# Changes to a minibinder against methylated-DNA--protein-cysteine methyltransferase

The target is a bacterial methylated-DNA--protein-cysteine methyltransferase.

Target sequence: MKQAEKDGDLVWATLQTAKGPVRVGWGKQGLSRIELGGSGKDSASIPDELKSLKQDLENFFSGRKTRFKVRLNLTDEPEFTRKVLLACARIPFGETRTYGDLAREVGNPRAARAVGQAMARNPIPVVIPCHRVLGSGGGLGGFGCGLDWKRFLLSLEGVSV

Starting minibinder sequence: SNFLEYDDPKGKKYSDNPDIMKILSYLNNVEDSEYTEDEVIELIKNLDKELLDYLEDQLDDDLDYYKRKLSKKEYKKVKKVADRLLKAVKEAQ

Predicted structure:
Amino acid sequence: MKQAEKDGDLVWATLQTAKGPVRVGWGKQGLSRIELGGSGKDSASIPDELKSLKQDLENFFSGRKTRFKVRLNLTDEPEFTRKVLLACARIPFGETRTYGDLAREVGNPRAARAVGQAMARNPIPVVIPCHRVLGSGGGLGGFGCGLDWKRFLLSLEGVSV
Amino acid sequence: SNFLEYDDPKGKKYSDNPDIMKILSYLNNVEDSEYTEDEVIELIKNLDKELLDYLEDQLDDDLDYYKRKLSKKEYKKVKKVADRLLKAVKEAQ
């Protein structure tokens, strides 16, 4: 049985955005959680890596093209989900892919709906840019944090949907 | 593009296998999979022992995740499927 990192084991920081608060959870293995619209108590002290990531996220939410340099904790994720999330992480700022595109990239071209489930369970949205994944007809598809957040994130990147 | 670091505790040797990924994708979407369970069981039967041993271990790990993350109702559905897949793995070993 894997030892999972619990929410109480994370160090938390919050940033404010034009759409609302964003909470960032940092564990021993690195970035473990991002919660769009999340609320909760911030930790009194945060590691330098989380301070740096918070600044990069603030730049992103201000509309700047931002590349994230950060260690991810995906060891708790199911293996298919991890593979899909890592493929998603390679989608550049301002670009989009379909669920089918990601399914093909991970060597499983028939699995677009399973890719959708993996995107819905993304623990680290924005840094793993699940908002950049669209339906095959160009529609929004789904989004684990709600379609209003997906539209907002795509708008920051200059993507019309 | 982003510069991201991450751990890969079981290595790409097994997780890059397309049949392994098809089988694990099925468990990720049991109610609306693009694959039938019979197709997935047939993939299992054709794996060699090294891949079967990996798959047994990975199914157990994934099932532990689903137990923590899904409602009791959803987990029971996933567990029934996972148990049938694990039975097929053990029969093929």

All structures and shifts in binding described here are computed, not measured.

## Pro18 to Thr and Glu34 to Phe

The predicted effect is strongly negative. In the starting design, the first incumbent, binder loop residue Glu34 forms a salt bridge with target Arg113 and hydrogen bonds to the backbone of Ala112 and Arg113, while binder Pro18 only grazes target Gly107. The variant cannot be placed reliably, plausibly because a phenyl ring supplies neither the charge nor those bonds.

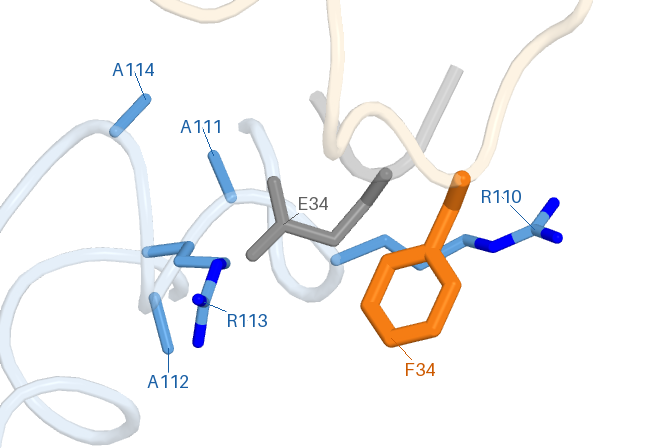
Glu34 to Phe, with the old side chain gray, the new one orange and target Arg110 through Ala114 blue. The close-ups each come from a single predicted structure, whose polar contacts are dashed; the discussion ignores those that don't recur across predictions.

## Glu34 to Trp and Lys69 to Tyr

Predicted binding is greatly reduced, and no dependable complex emerges. Replacing binder Lys69 removes a positive charge near target Arg33, which might help, but trading the carboxylate at 34 for a bulky indole probably costs more.

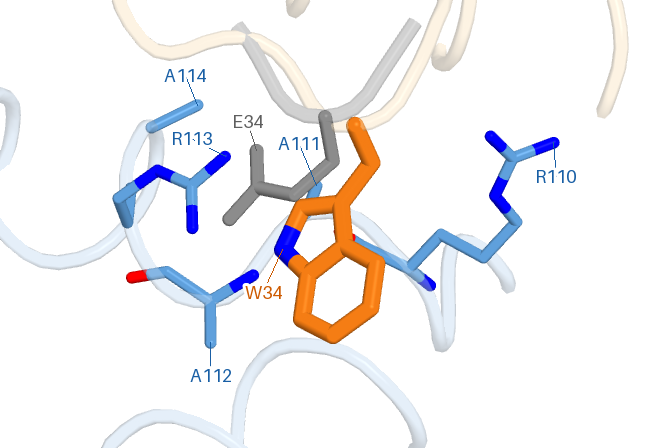
Glu34 to Trp, overlaid on the incumbent's pose, beside target Arg110 through Ala114.

## Asp16 to Glu and Ser25 to Tyr

This variant is a much poorer predicted binder, with an uncertain placement. Binder Asp16 pairs with target Lys83, and Ser25, in the binder's second helix, sits against target Phe80 and hydrogen bonds to Asn108. Glutamate keeps the charge, so crowding by tyrosine is the likelier cause.

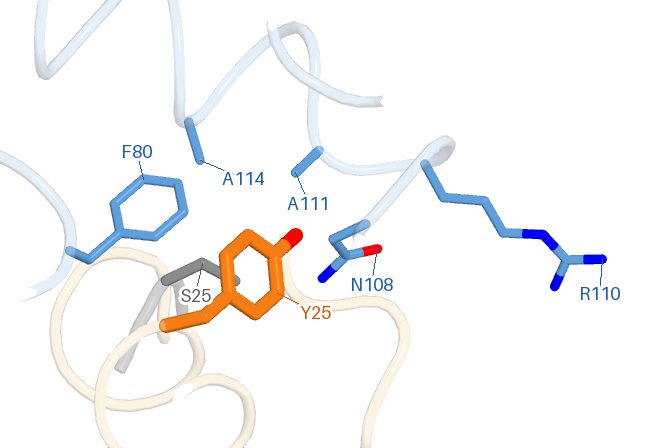
Ser25 to Tyr near target Phe80 and Asn108.

## Asn29 to Gly and Tyr54 to Phe

Predicted binding is sharply reduced. Binder loop residue Asn29 rests against target Ala114 and Gln117, while binder Tyr54 skims target Glu79; neither replacement holds a lasting contact. Glycine may loosen the loop, though that does not readily explain why binder Asn2 also loses its contacts.

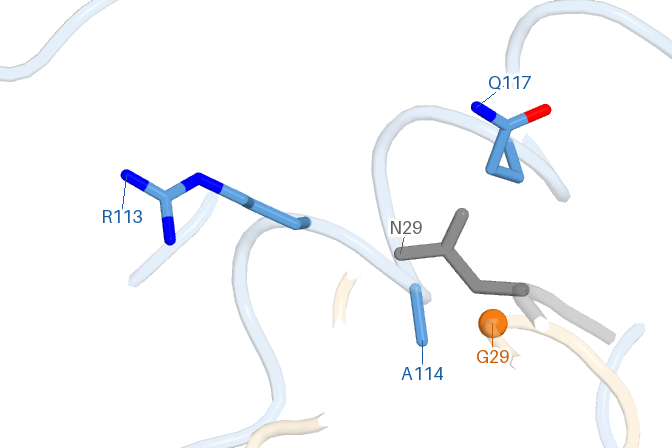
Asn29 to Gly beside target Arg113, Ala114 and Gln117.

## Glu5 to Tyr and Tyr66 to Phe

The pair has a large negative predicted effect. On the binder's strand, Tyr5 keeps the backbone hydrogen bonds to target Val70 and Leu72 but forfeits the salt bridge to Arg71. In the fourth helix, Phe66 gives up tyrosine's contact with target Pro78. Binder Asn2 also disengages, and new packing by binder Leu4 and Tyr6 apparently cannot compensate.

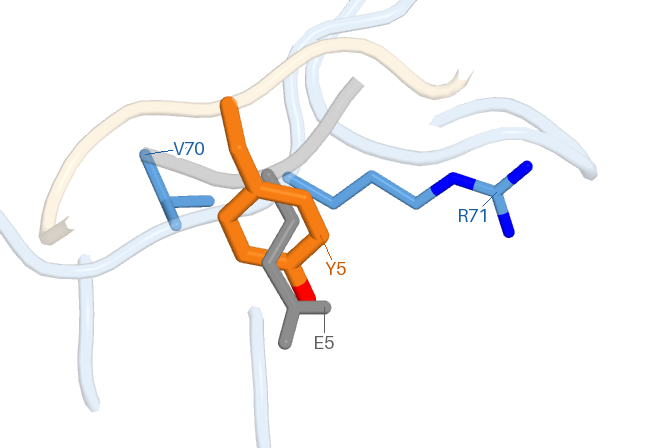
Glu5 to Tyr alongside target Val70 and Arg71.

## Ser33 to Arg and Asp64 to Arg

The result is a far poorer predicted binder. Binder Ser33 brushes target Arg113 and binder Asp64 leans on target Met1, whereas neither arginine finds a steady partner. Binder Asn28, Asp32 and Glu34 also lose hydrogen bonding, perhaps because the target's arginine-rich patch repels the new Arg33.

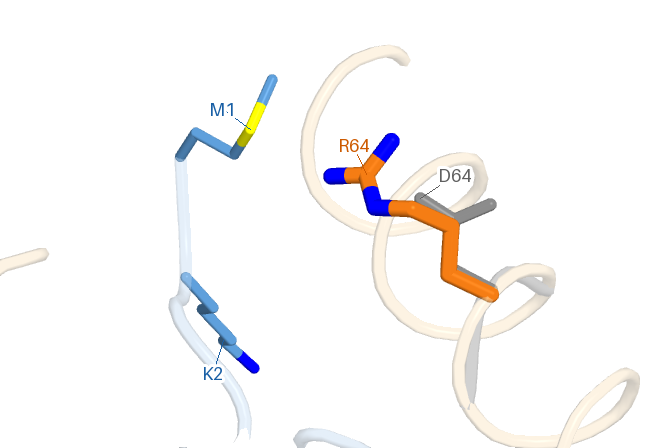
Asp64 to Arg near target Met1 and Lys2.

## Leu24 to Ile and Ser25 to Val

Predicted binding is much reduced, leaving no trustworthy arrangement of the two proteins. In the incumbent, Leu24 and Ser25 lie against target Glu79 and Phe80, respectively. Both replacements branch close to the backbone, which may strain the helix, and valine lacks the hydroxyl for bonding to target Asn108.

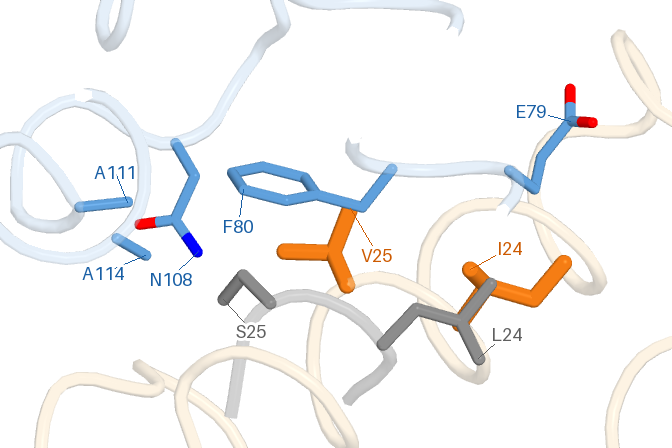
Leu24 to Ile and Ser25 to Val near target Glu79, Phe80 and Asn108.

## Asn2 to Trp and Leu70 to Glu

The predicted effect is heavily negative, and the binding mode is unresolved. Binder Asn2 hydrogen bonds to the backbone of target Phe68 and Val127, while binder Leu70 hardly reaches target Arg121. Losing the small amide seems the more damaging change, although the two are not separated.

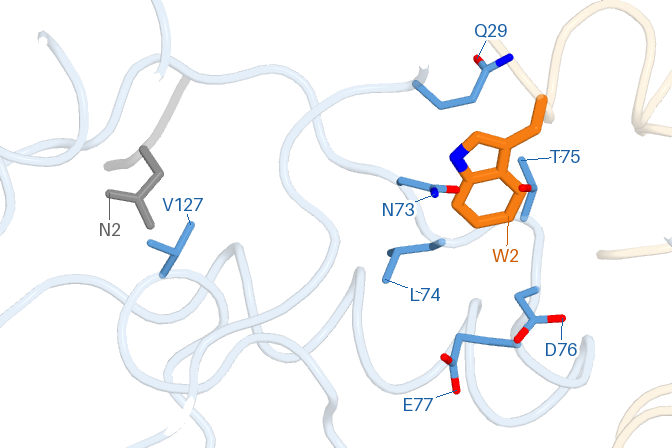
Asn2 to Trp, overlaid on the incumbent's pose, near target Asn73 through Glu77 and Val127.

## Asn2 to Asp and Met21 to Val

This is a poorer predicted binder. Val21 still meets target Phe80 and Lys83, as methionine does, but Asp2 merely grazes target Arg67. Aspartate cannot donate asparagine's hydrogen bonds, which may explain why neighbouring binder Phe3 loses its backbone pairing with target Phe68.

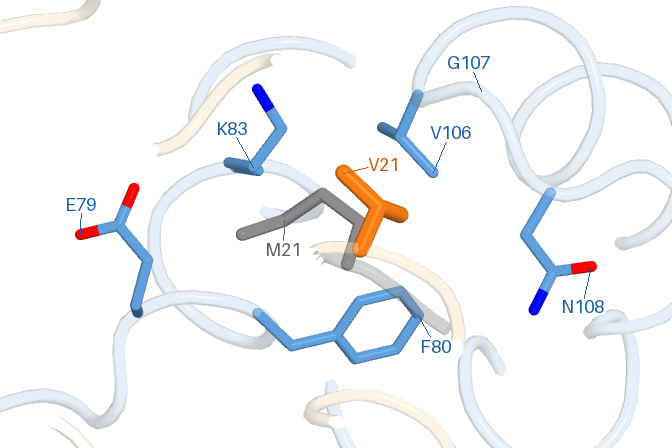
Met21 to Val beside target Phe80 and Lys83.

## Phe3 to Lys and Glu34 to Phe

Predicted binding is severely reduced, with no credible docking. On the binder's strand, Phe3 lies against target Lys69, so a lysine would face a like charge. The variant also removes the carboxylate at 34, as the first two do, and that loss may be enough.

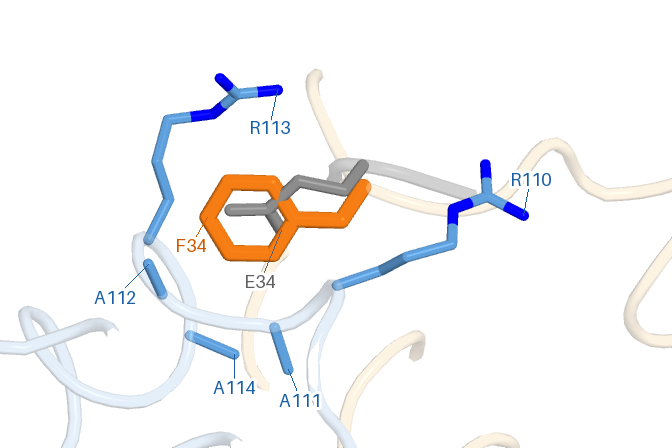
Glu34 to Phe, superposed on the incumbent's pose, by target Arg110 through Ala114.

## Asn28 to Tyr and Asp62 to Arg

Together these give a much poorer predicted binder that cannot be positioned with confidence. Binder Asn28 hydrogen bonds to target Thr81, Arg121 and the Ala114 backbone, in a site where a rigid ring may not fit. Binder Asp62 bonds to the backbone of target Glu79, a role arginine is unlikely to copy.

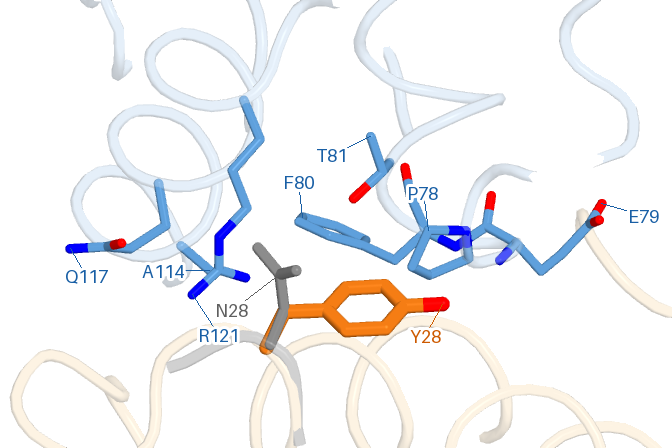
Asn28 to Tyr, overlaid on the incumbent's pose, among target Phe80, Thr81, Ala114 and Arg121.

## Asp7 to Glu and Asp62 to Leu

The predicted effect is strongly negative, and the new contacts cannot be read reliably. Binder Asp7 forms a salt bridge with target Arg71, which a longer acid might misalign. Leucine at 62, like arginine, cannot accept a side-chain hydrogen bond from the target's Glu79 backbone.

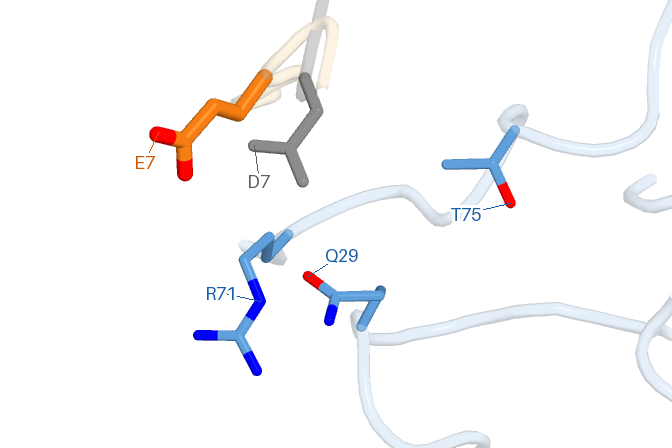
Asp7 to Glu near target Gln29, Arg71 and Thr75.

## Phe3 to Ile and Lys22 to Ala

Predicted binding is improved, and this variant becomes the incumbent. Ile3 keeps the backbone pairing with target Phe68 and Val70 and touches Arg67 as well as Lys69. Position 22 stays at the fringe of target Asn108, which gains a hydrogen bond to the backbone of binder Met21. Isoleucine suits strands and alanine suits helices, so either change could contribute.

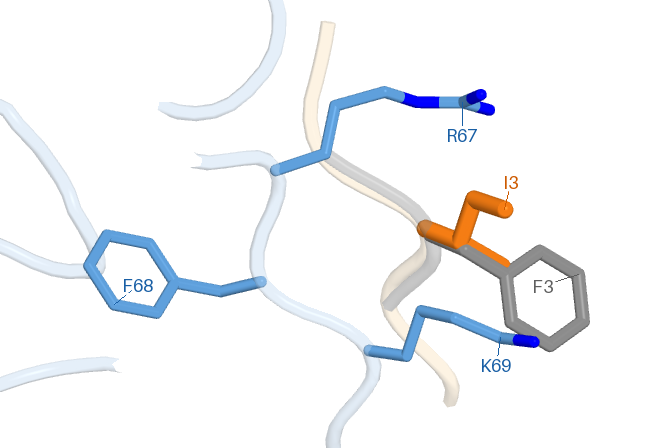
Phe3 to Ile alongside target Arg67, Phe68 and Lys69.

## Ile3 to Glu and Tyr35 to Leu

The predicted effect is negative. Glu3 preserves the strand pairing and adds a salt bridge to target Lys69. In the binder's loop, Leu35 still touches target Arg110 but loses tyrosine's hydrogen bond and packing with Asn108, which may outweigh the added charge pair.

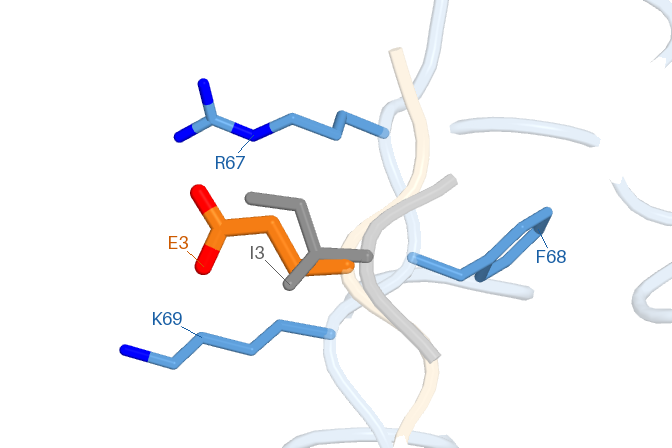
Ile3 to Glu alongside target Arg67, Phe68 and Lys69.

## Asn28 to Met and Glu34 to Asp

This variant is a better predicted binder and takes over as incumbent. Met28 exchanges asparagine's side-chain hydrogen bonds for broader packing against target Phe80, Ala114, Gln117 and Ala118, suggesting that a flexible nonpolar chain fills the site well. Asp34 keeps the negative charge and bonds to the backbone of target Arg113 and Ala114 instead of Ala112. Neither change is tested alone.

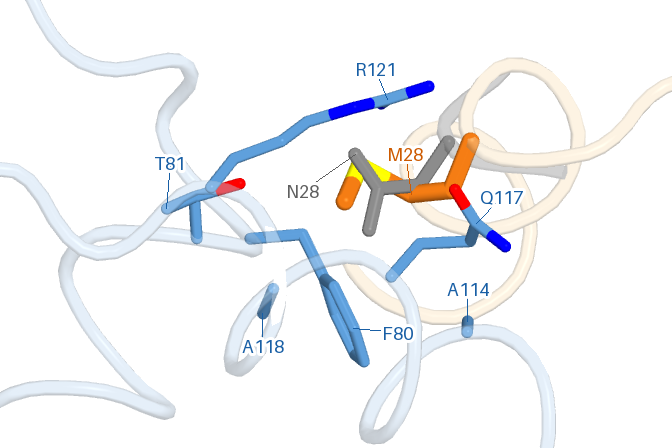
Asn28 to Met among target Phe80, Ala114, Gln117 and Ala118.

## Ile3 to Asp and Asp16 to Glu

Predicted binding is essentially unchanged, so the incumbent stays. Asp3 retains the strand pairing, suggesting that the backbone matters most there. Glu16 loses the salt bridge to target Lys83, perhaps offset by one between binder Asp8 and target Arg82. This tolerance points to Tyr25 as the problem in the earlier Glu16 variant.

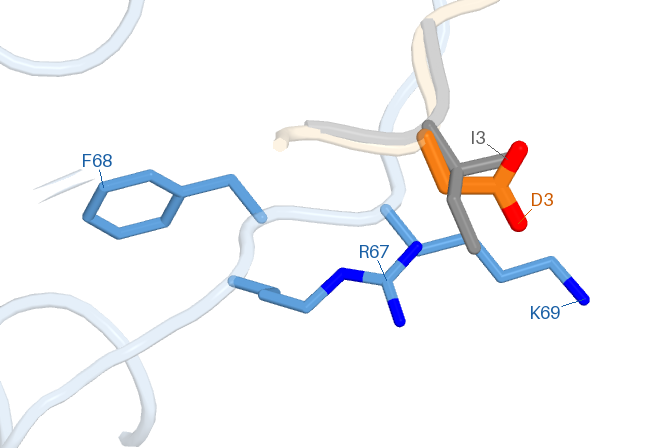
Ile3 to Asp alongside target Arg67, Phe68 and Lys69.

## Asn29 to Tyr and Tyr35 to Ala

Predicted binding is greatly reduced. Binder position 29 shifts its contact from target Gln117 to Arg113 and Ala114, while Ala35 scarcely reaches target Arg110, where the tyrosine rests. Binder Ser15 and Pro18 also lose backbone hydrogen bonds. Both changed positions appear in earlier poorer variants, so either could be responsible.

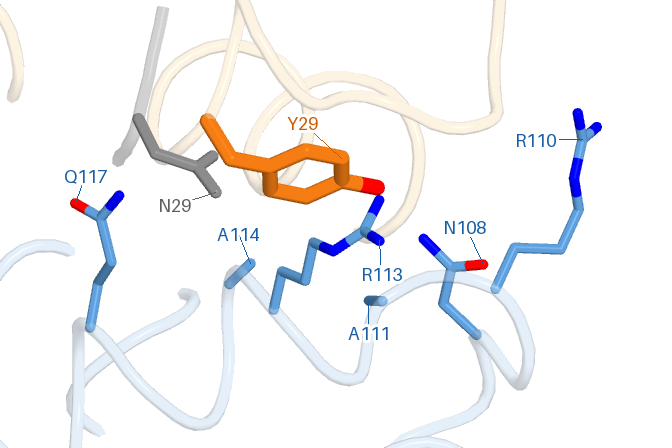
Asn29 to Tyr near target Arg113, Ala114 and Gln117.

## The final design and what the predictions favor

The best design carries Phe3 to Ile, Lys22 to Ala, Asn28 to Met and Glu34 to Asp. It is a far better predicted binder than the start, with a confidently modelled interface.

Final sequence: SNILEYDDPKGKKYSDNPDIMAILSYLMNVEDSDYTEDEVIELIKNLDKELLDYLEDQLDDDLDYYKRKLSKKEYKKVKKVADRLLKAVKEAQ

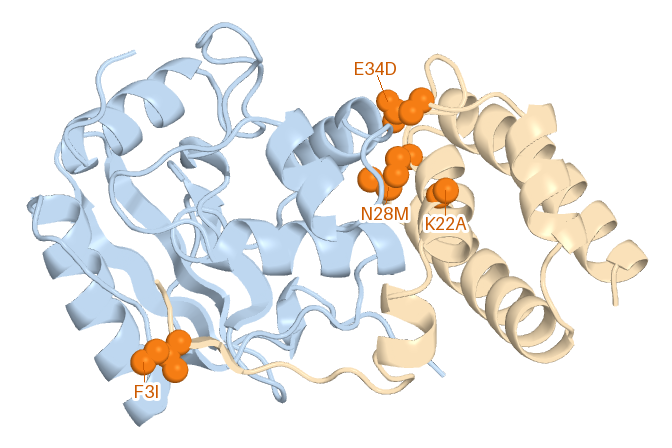
The final complex, with the target pale blue, the binder pale orange and side chains that differ from the start as orange spheres.

Because every variant pairs two changes, preferences at single positions are inferences. The predictions favor a binder strand paired with target Phe68, Val70 and Leu72, with an amide at 2, isoleucine or a tolerated alternative such as aspartate at 3, and acids at 5 and 7 near target Arg71. Around target Phe80, they favor a helix offering small, polar Ser25 and flexible, nonpolar Met28. Facing target Arg110 through Gln117, they favor a loop with Asn29, an acid at 34 and Tyr35, and beside target Pro78 they favor keeping binder Asp62.

The predictions disfavor aromatic rings at binder positions 25, 28 and 34, added positive charge beside the target's arginines, and replacements that strip away the polar groups of binder Asn2, Tyr35 or Asp62.